# Designing a Minibinder Against a DUF1416 Domain-Containing Protein

## The target and its site

The target was a DUF1416 domain-containing protein from Actinomycetes, and the sequence used may be one domain of it. "DUF" marks a domain of unknown function. The binder was a minibinder of 90 residues. All structures and binding outcomes described here were computed; none was measured in a laboratory.

Target sequence: MTDGCGAPQQTAVAADEDTNGQVVVAGKVTGGDGPLGGAYVRLLNADGEFAGEVQASPEGDFRFYAAPGSWTVRALHRTGNGEASVSAEGPGVHQVAIAVA

Starting binder sequence: GKINLYVTAQIPKKAVKKPGKKLRPKASLAQSPNRNIIVKIKEIVVKSENLATLTFEIPGLKKIVKVKARIVDTYDPDYASVHAWDEVDQ

Modelled complex:
């Protein structure tokens, strides 16, 4: 299923997935009842500036390909917001869990 | 070959109600299924409350691309988001 603009749906990323040398920030959005689908997940750089945004899968999964560095990931949903930060300095998958409250 | 891009940007919510409004937000990070690609947003033109066109440049490919984009309410009090997907030849 696409997200209304034609893009492929987000999918889960295993922690040991081969990223071909890329830095990946990935994870799952949860709410009070477990995984929270359809939230918008925003990537913010170290200065707090908008860098990109995806819509999480129905299971709450998301991923970003990003430059090495410190990132903040913010989930936005009708029921609330949440955010978490990650230092993603080398190739591979950097997992982030975001609870919406 | 071909690359797939998911290009996103923010626009002020007030702009959503002004069809024809031309906006030039800061550069945004594009997503591809397997890599990070920097793009430069040249222009966003609002067409309706949920539709815009987005023109962006891929500096490494010297390409300028114009695509249809969705305007979405992400529950941010100040900004709407613009989401576009496109496939570009290298």

The target's site combined strands and loops. Its strand residues included Y40, R42, A51, E53, V54, F64, Y65 and W71, and its loops contributed D3 to P8, Q22, F50, A66, A67 and R78. A binder therefore met greasy and aromatic surface interrupted by charges of both signs.

In the starting model, the binder's first strand placed Y6 against C5, A7 and V54, with a hydrogen bond to D3, while T8 and Q10 lay against F50. On the second strand, L29 paired backbone to backbone with A51, and Q31 rested on F64. Binder N36, on the third strand, touched Y65 and A66. On the far side, T74, D76, S81 and H83 addressed Y40, R42 and E53, and W85 covered the loop from C5 to P8.

Each variant below was compared with the incumbent, the best design so far.

## The far-side strands, the 73–76 loop and the edges

The first variant carried two mutations, D to L at position 73 and H to K at position 83. In their presence, binding to the target was predicted to be diminished, so the incumbent stayed. Binder H83 had packed on Y40 and E53 and hydrogen-bonded to E53. K83 turned instead to D3, forming a salt bridge and touching C5. L73 found no steady partner. A plausible reason is that the new charge pair did not repay the lost contacts with Y40 and E53, though the two mutations were not separated.

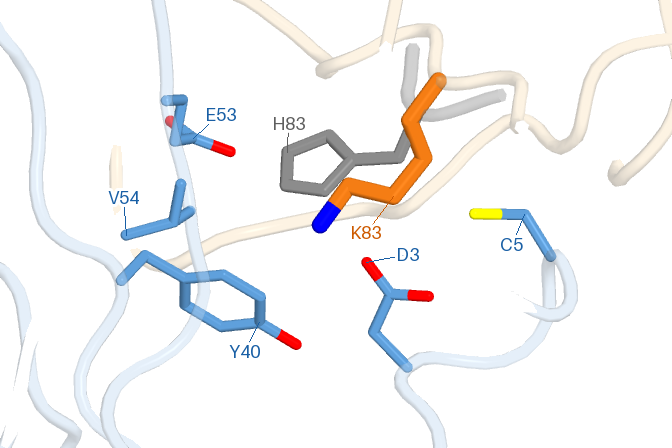
Close-up of H to K at position 83, with the old side chain in gray, the new one in orange and target residues D3, C5, Y40, E53 and V54 in blue. Each close-up shows one of several predicted models, with close polar atoms joined by dashes; the text follows the consensus of the predictions, so the two can differ.

The next variant combined R to V at position 70 with Y to S at position 75. Under this pair, the interface with the target was predicted to become far weaker, and the incumbent was kept. Binder R70 had lain against G4 and C5, and Y75 against H77 and R78. The model could not place either replacement reliably. Both new side chains are smaller, which probably left those surfaces less well covered, but the loss cannot be assigned to one position.

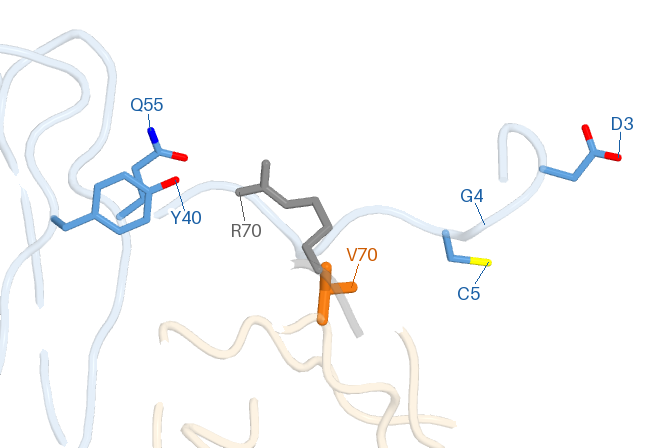
Close-up of R to V at position 70, with target residues D3, G4, C5, Y40 and Q55 drawn.

K to E at position 47, applied to this binder, was predicted to yield a binder of the target equivalent to the incumbent, which was retained. This third-strand residue had no steady contact with the target before or after the mutation. Even a reversal of charge may matter little where no partner is close.

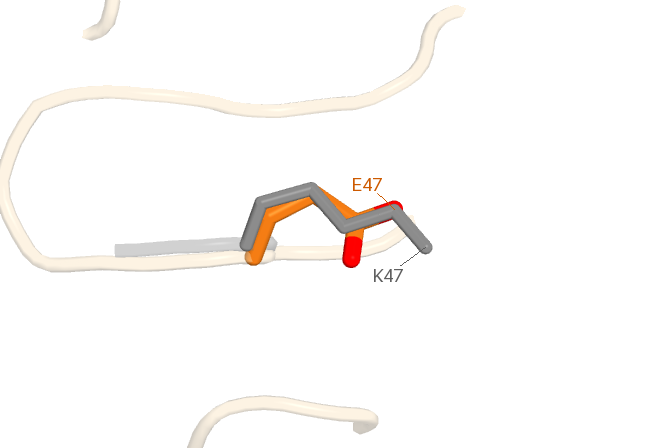
Close-up of K to E at position 47, where no target residue is close enough to be drawn.

Q to E at position 10 was then paired with A to F at position 84. In the presence of both, binding appeared diminished in the prediction, and the incumbent stayed. E10 kept the packing on F50 and even gained a salt bridge with R42, while F84 made no steady contact. The contacts do not explain the loss. The lesson is that an added salt bridge in a model does not guarantee a better predicted binder.

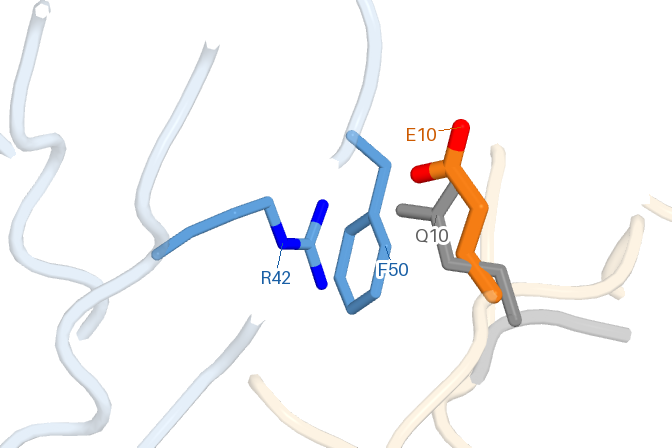
Close-up of Q to E at position 10, with target residues R42 and F50 drawn.

The following variant changed D to V at position 86, near the end of the sixth strand. Under this mutation, the interface with the target was predicted to become stronger, and V86 was carried forward into a new incumbent. Neither D86 nor V86 had a steady contact with the target, so the contacts offer no explanation. The mutation replaced a charged side chain with a greasy one, but how that helped remains open.

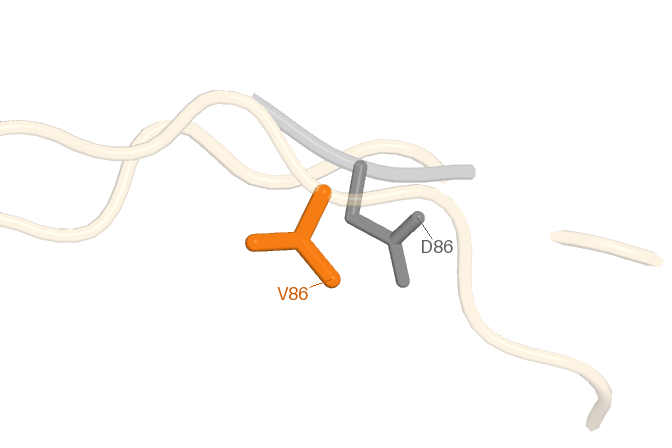
Close-up of D to V at position 86, where no target residue is close enough to be drawn.

## The third strand at 36 and the fifth strand at 70

N to F at position 36 and R to K at position 70, applied together to this binder, were predicted to yield a tighter binder of the target. Both were carried forward. Binder N36 had packed on Y65 and A66; F36 covered these and reached A67 as well. Meanwhile, R70 had touched G4 and C5 and hydrogen-bonded to the backbone of G4, whereas K70 only brushed G4. The larger aromatic surface at 36 may have outweighed the thinner contact at 70, but this pair alone cannot prove it.

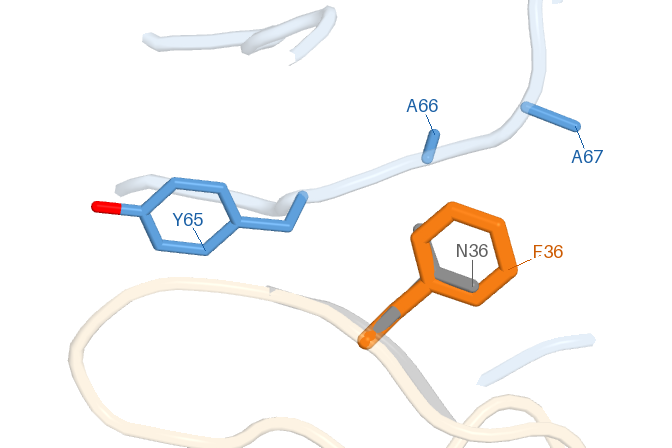
Close-up of N to F at position 36, with target residues Y65, A66 and A67 drawn.

Position 70 was then tested alone, with K to T. In the presence of this mutation, predicted binding to the target appeared unaffected, and the incumbent kept its K70. T70 made only slight contact with D3, G4 and C5, much as K70 had done with G4. With so little contact on either side of the change, the exchange of a long charged side chain for a short polar one probably had little to act on.

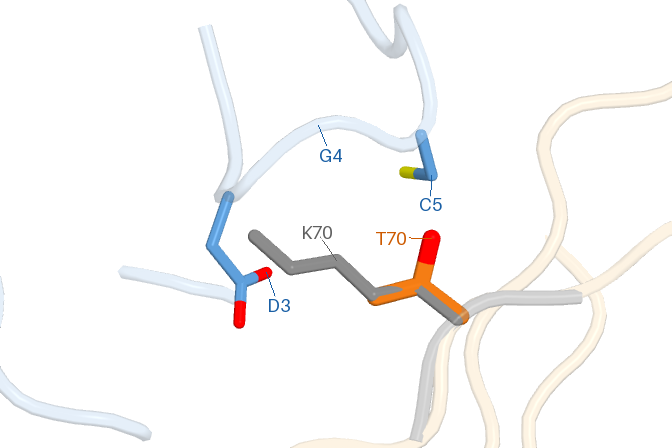
Close-up of K to T at position 70, with target residues D3, G4 and C5 drawn.

## The second and first strands

A to M at position 27 came together with L to A at position 29. Under these mutations, the interface with the target was predicted to become weaker, and the incumbent stayed. Binder L29 had paired with A51 through its backbone and packed on A51, A66 and W71; A29 kept only a light touch on A51. M27 gained nothing over A27 at F50, and the salt bridge between binder K26 and target E49 disappeared. The smaller side chain at 29 offers a likely reason, though not an isolated one.

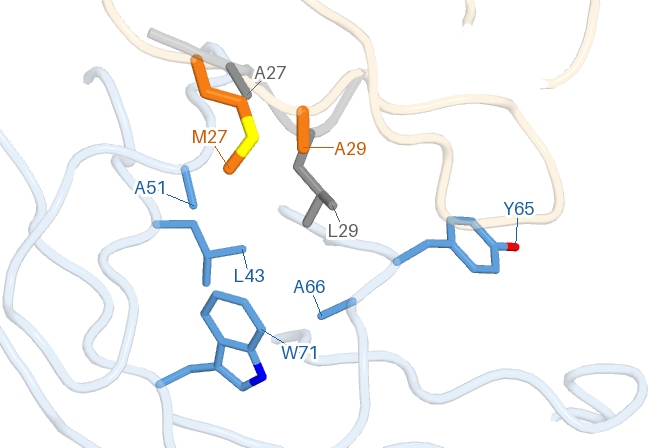
Close-up of L to A at position 29 and A to M at position 27, with target residues L43, A51, Y65, A66 and W71 drawn.

T to R at position 8 and Y to R at position 75, applied to this binder, were predicted to yield a far looser binder of the target. The incumbent was unchanged. Binder T8 had packed on F50 and E53 and used its side chain to hydrogen-bond to the backbone of E53, while Y75 had covered H77 and R78. Neither arginine settled into a dependable position. At 75, a positive charge near the target's R78 may have been unwelcome, but the pair does not show which mutation did more harm.

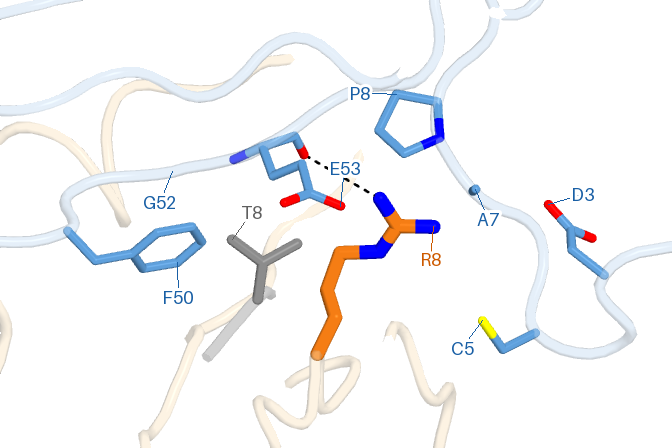
Close-up of T to R at position 8, with target residues D3, C5, A7, P8, F50, G52 and E53 drawn.

The next variant joined A to Q at position 27 with S to T at position 28. In their presence, predicted binding to the target appeared enhanced, and both mutations entered the new incumbent. S28 had only grazed A51, whereas T28 packed on F50 and A51. Q27 still made only slight contact with F50. The salt bridge from K26 to E49 was lost, as was the packing of L29 on A51. The extra methyl group of threonine may have helped at 28, but the two mutations were never scored separately.

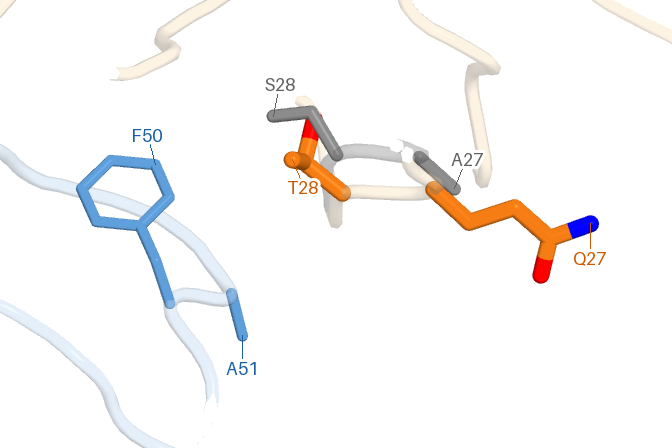
Close-up of S to T at position 28 and A to Q at position 27, with target residues F50 and A51 drawn.

Q to Y at position 27 was combined with another trial of L to A at position 29. Under this pair, the interface with the target was predicted to become weaker, and the incumbent stayed. Y27 packed on E49, and binder R35 gained contact with Q22. However, A29 lost the backbone pairing with A51 and the packing on A66 and W71, and T28 lost its contacts with F50 and A51. Again, the shorter side chain at 29 probably covered too little greasy surface, though Y27 may have contributed.

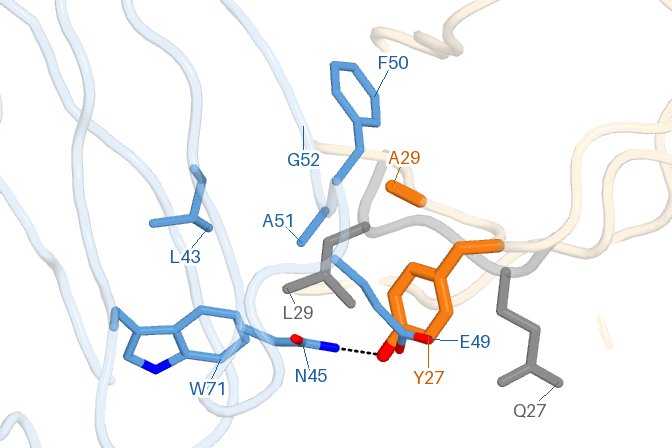
Close-up of L to A at position 29 and Q to Y at position 27, with target residues L43, N45, E49, F50, A51, G52 and W71 drawn.

## Around F36, with its neighbours on the first and second strands

F to Y at position 36, applied to this binder, was predicted to yield a binder of the target equivalent to the incumbent, which kept F36. The new side chain packed on the same residues, Y65, A66 and A67. Tyrosine retains the aromatic ring, which likely accounts for the similar result, and its added hydroxyl brought no new contact with the target.

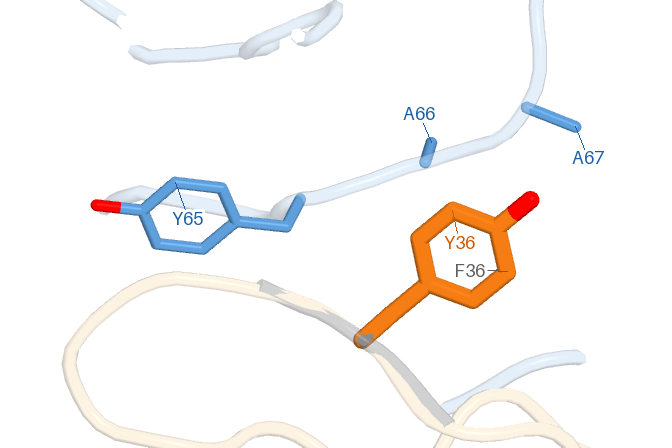
Close-up of F to Y at position 36, with target residues Y65, A66 and A67 drawn.

Q to E at position 31 was tested alone. In its presence, predicted binding to the target appeared diminished, and Q31 was retained. E31 still packed on F64, still hydrogen-bonded to the backbone of Y65, and added packing on Y65. T28 lost its contact with A51. The local contacts looked intact, so they do not explain the result well; a buried negative charge may have cost more than a neutral amide.

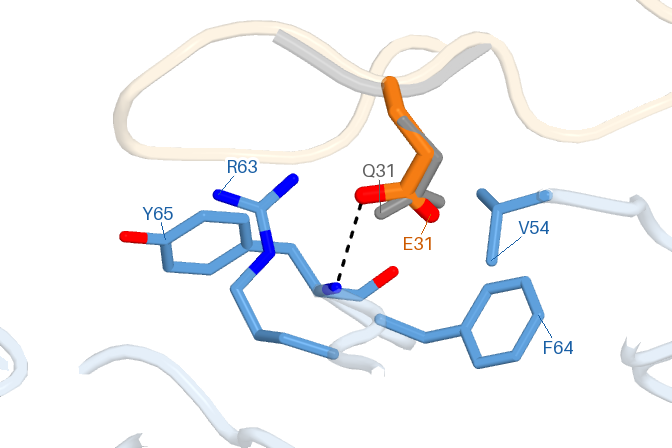
Close-up of Q to E at position 31, with target residues V54, R63, F64 and Y65 drawn.

The next variant paired F to W at position 36 with Y to E at position 75. Under these mutations, the interface with the target was predicted to become weaker, and the incumbent remained. W36 kept the packing on Y65, A66 and A67 and added a side-chain hydrogen bond to the backbone of A66. E75 still touched H77 and R78, while T28 lost contact with A51. The contacts do not identify a clear cause, and the pair leaves open whether tryptophan alone would be tolerated.

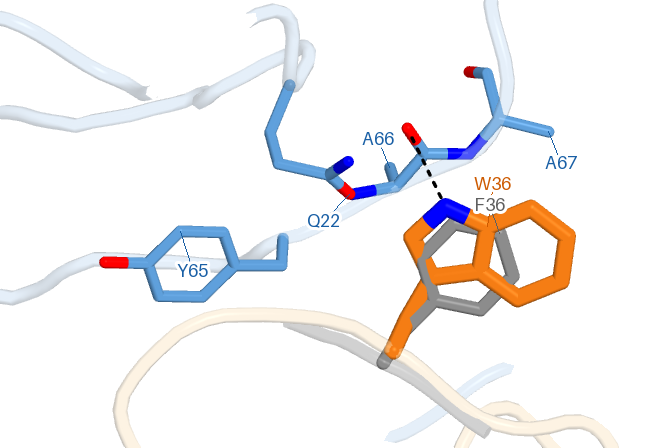
Close-up of F to W at position 36, with target residues Q22, Y65, A66 and A67 drawn.

T to G at position 28 and F to G at position 36, applied to this binder, were predicted to yield a far looser binder of the target. Neither was kept. G28 only skimmed A51, and G36 gave up the packing on Y65, A66 and A67, retaining a backbone hydrogen bond to Q22. L29 also shifted, losing A66 and W71 while regaining A51. Removing two side chains from the interface likely exposed too much surface, although their separate costs are unknown.

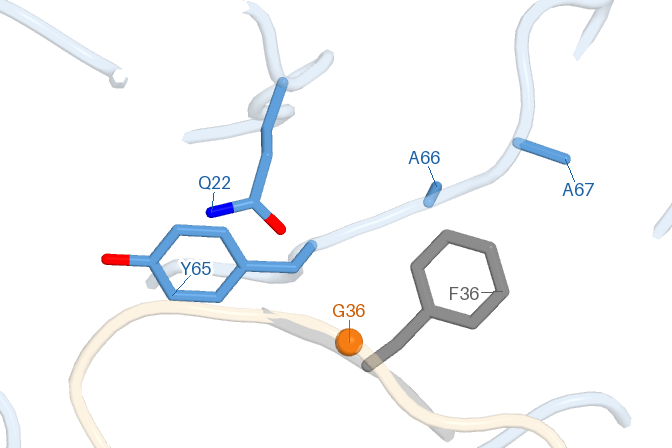
Close-up of F to G at position 36, with target residues Q22, Y65, A66 and A67 drawn.

With P to L at position 33, predicted binding to the target appeared unaffected, and the incumbent kept P33. The contact here was a hydrogen bond from the binder's backbone to Y65, and it was present with either residue. Because the backbone made that bond, the identity of the side chain probably mattered less.

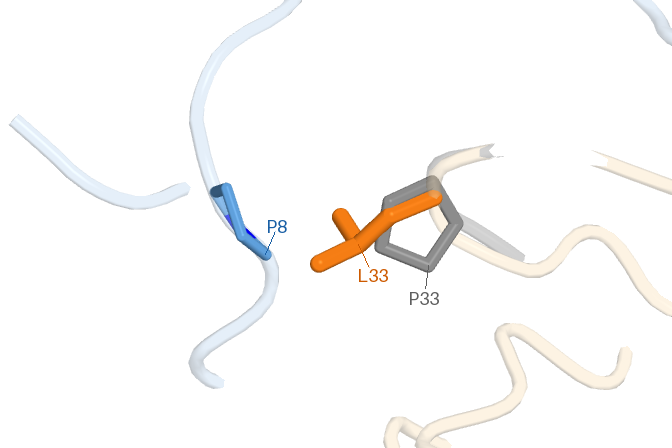
Close-up of P to L at position 33, with target residue P8 drawn.

T to V at position 8 was a closely matched test of polarity. Under this mutation, the interface with the target was predicted to become weaker, so T8 stayed. V8 preserved the packing on F50 and E53 but lost the side-chain hydrogen bond to the backbone of E53. T28 also lost contact with A51. Since valine is similar in size to threonine but cannot make that hydrogen bond, its loss is the likeliest reason.

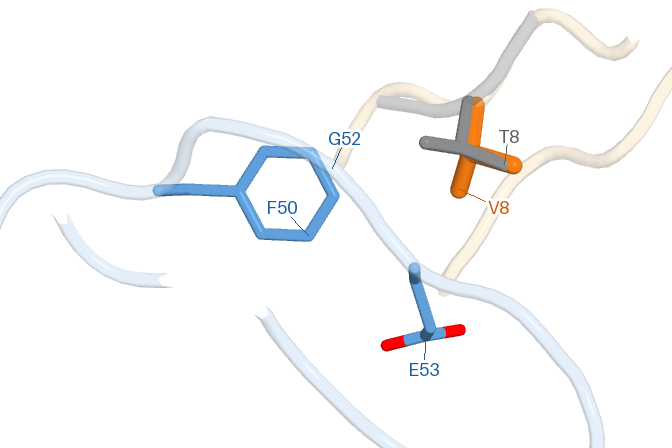
Close-up of T to V at position 8, with target residues F50, G52 and E53 drawn.

Q to R at position 10 and Q to K at position 31, applied to this binder, were predicted to yield a far looser binder of the target. The incumbent stayed. R10 packed on F50 but sat close to R42, a residue of like charge. K31 packed on V54, R63 and F64 and exchanged the bond to the backbone of Y65 for one to the backbone of R63. Binder Y6 lost its contacts with D3 and C5. Positive charges brought near R42 and R63 were probably unfavorable, though the shares of the two mutations are unknown.

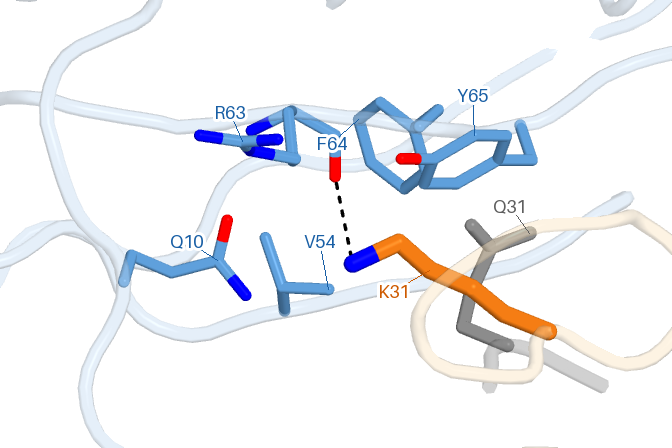
Close-up of Q to K at position 31, with target residues Q10, V54, R63, F64 and Y65 drawn.

F to L at position 36 asked whether a greasy side chain without a ring would serve. In its presence, predicted binding to the target appeared diminished, and F36 was retained. L36 still packed on Y65, A66 and A67, and its backbone bonded to Q22. The K26 salt bridge with E49 returned, but T28 lost A51 and L29 lost A66. The loss of aromatic surface is a reasonable inference, since tyrosine had matched phenylalanine here.

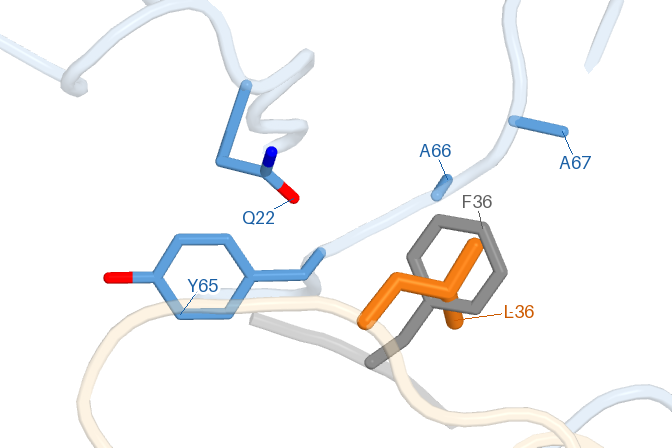
Close-up of F to L at position 36, with target residues Q22, Y65, A66 and A67 drawn.

## The best design and what this target wants

The best design was the incumbent carrying Q27, T28, F36, K70 and V86. It was predicted to bind far better than the starting design, with a confidently modelled interface.

Final binder sequence: GKINLYVTAQIPKKAVKKPGKKLRPKQTLAQSPNRFIIVKIKEIVVKSENLATLTFEIPGLKKIVKVKAKIVDTYDPDYASVHAWVEVDQ

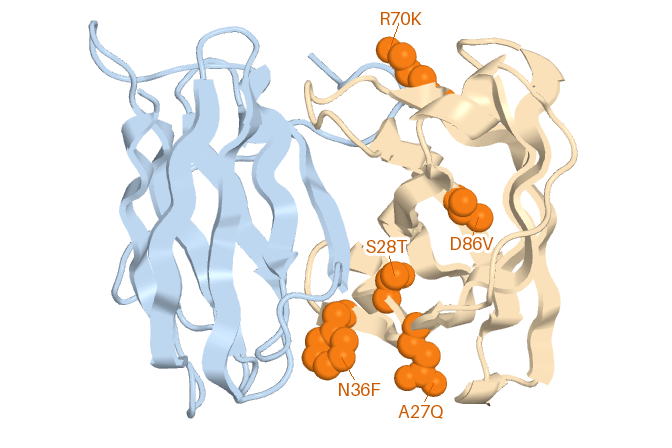
The whole final complex, with the target in pale blue, the binder in pale orange and the side chains that differ from the start shown as orange spheres.

The predictions favored an aromatic side chain at position 36, against the target's Y65, A66 and A67. Phenylalanine and tyrosine were equivalent there, and leucine was worse. Tryptophan and glycine also lost, but each came with a second mutation. At 29, leucine was the safer choice for covering A66 and W71: alanine lost both times, always in company. At 28, threonine arrived in a winning pair and glycine in a losing one, which suggests, without proving, that a small side chain able to reach F50 and A51 is useful.

Position 8 favored threonine, whose size suited F50 and E53 and whose side chain bonded to the backbone of E53. Position 31 favored neutral glutamine over glutamate, and lysine fared badly in a pair. Glutamine was also the safest choice at 10, near F50 and R42, although both charged replacements were tested alongside other mutations. Y75 and H83 deserved caution for the same reason: every variant that altered them lost, but never through that change alone.

Other positions were more forgiving. Lysine and threonine were equivalent at 70, proline and leucine at 33, and lysine and glutamate at 47. Valine at 86 improved the prediction without touching the target, a reminder that contacts do not tell the whole story.

For a new binder, the predictions favor aromatic cover over Y65 to A67, a leucine over A66 and W71, and neutral polar side chains beside F50 and F64. They advise against stripping side chains from the center of the interface, bringing positive charge toward R42 or R63, and trusting a new salt bridge on its own.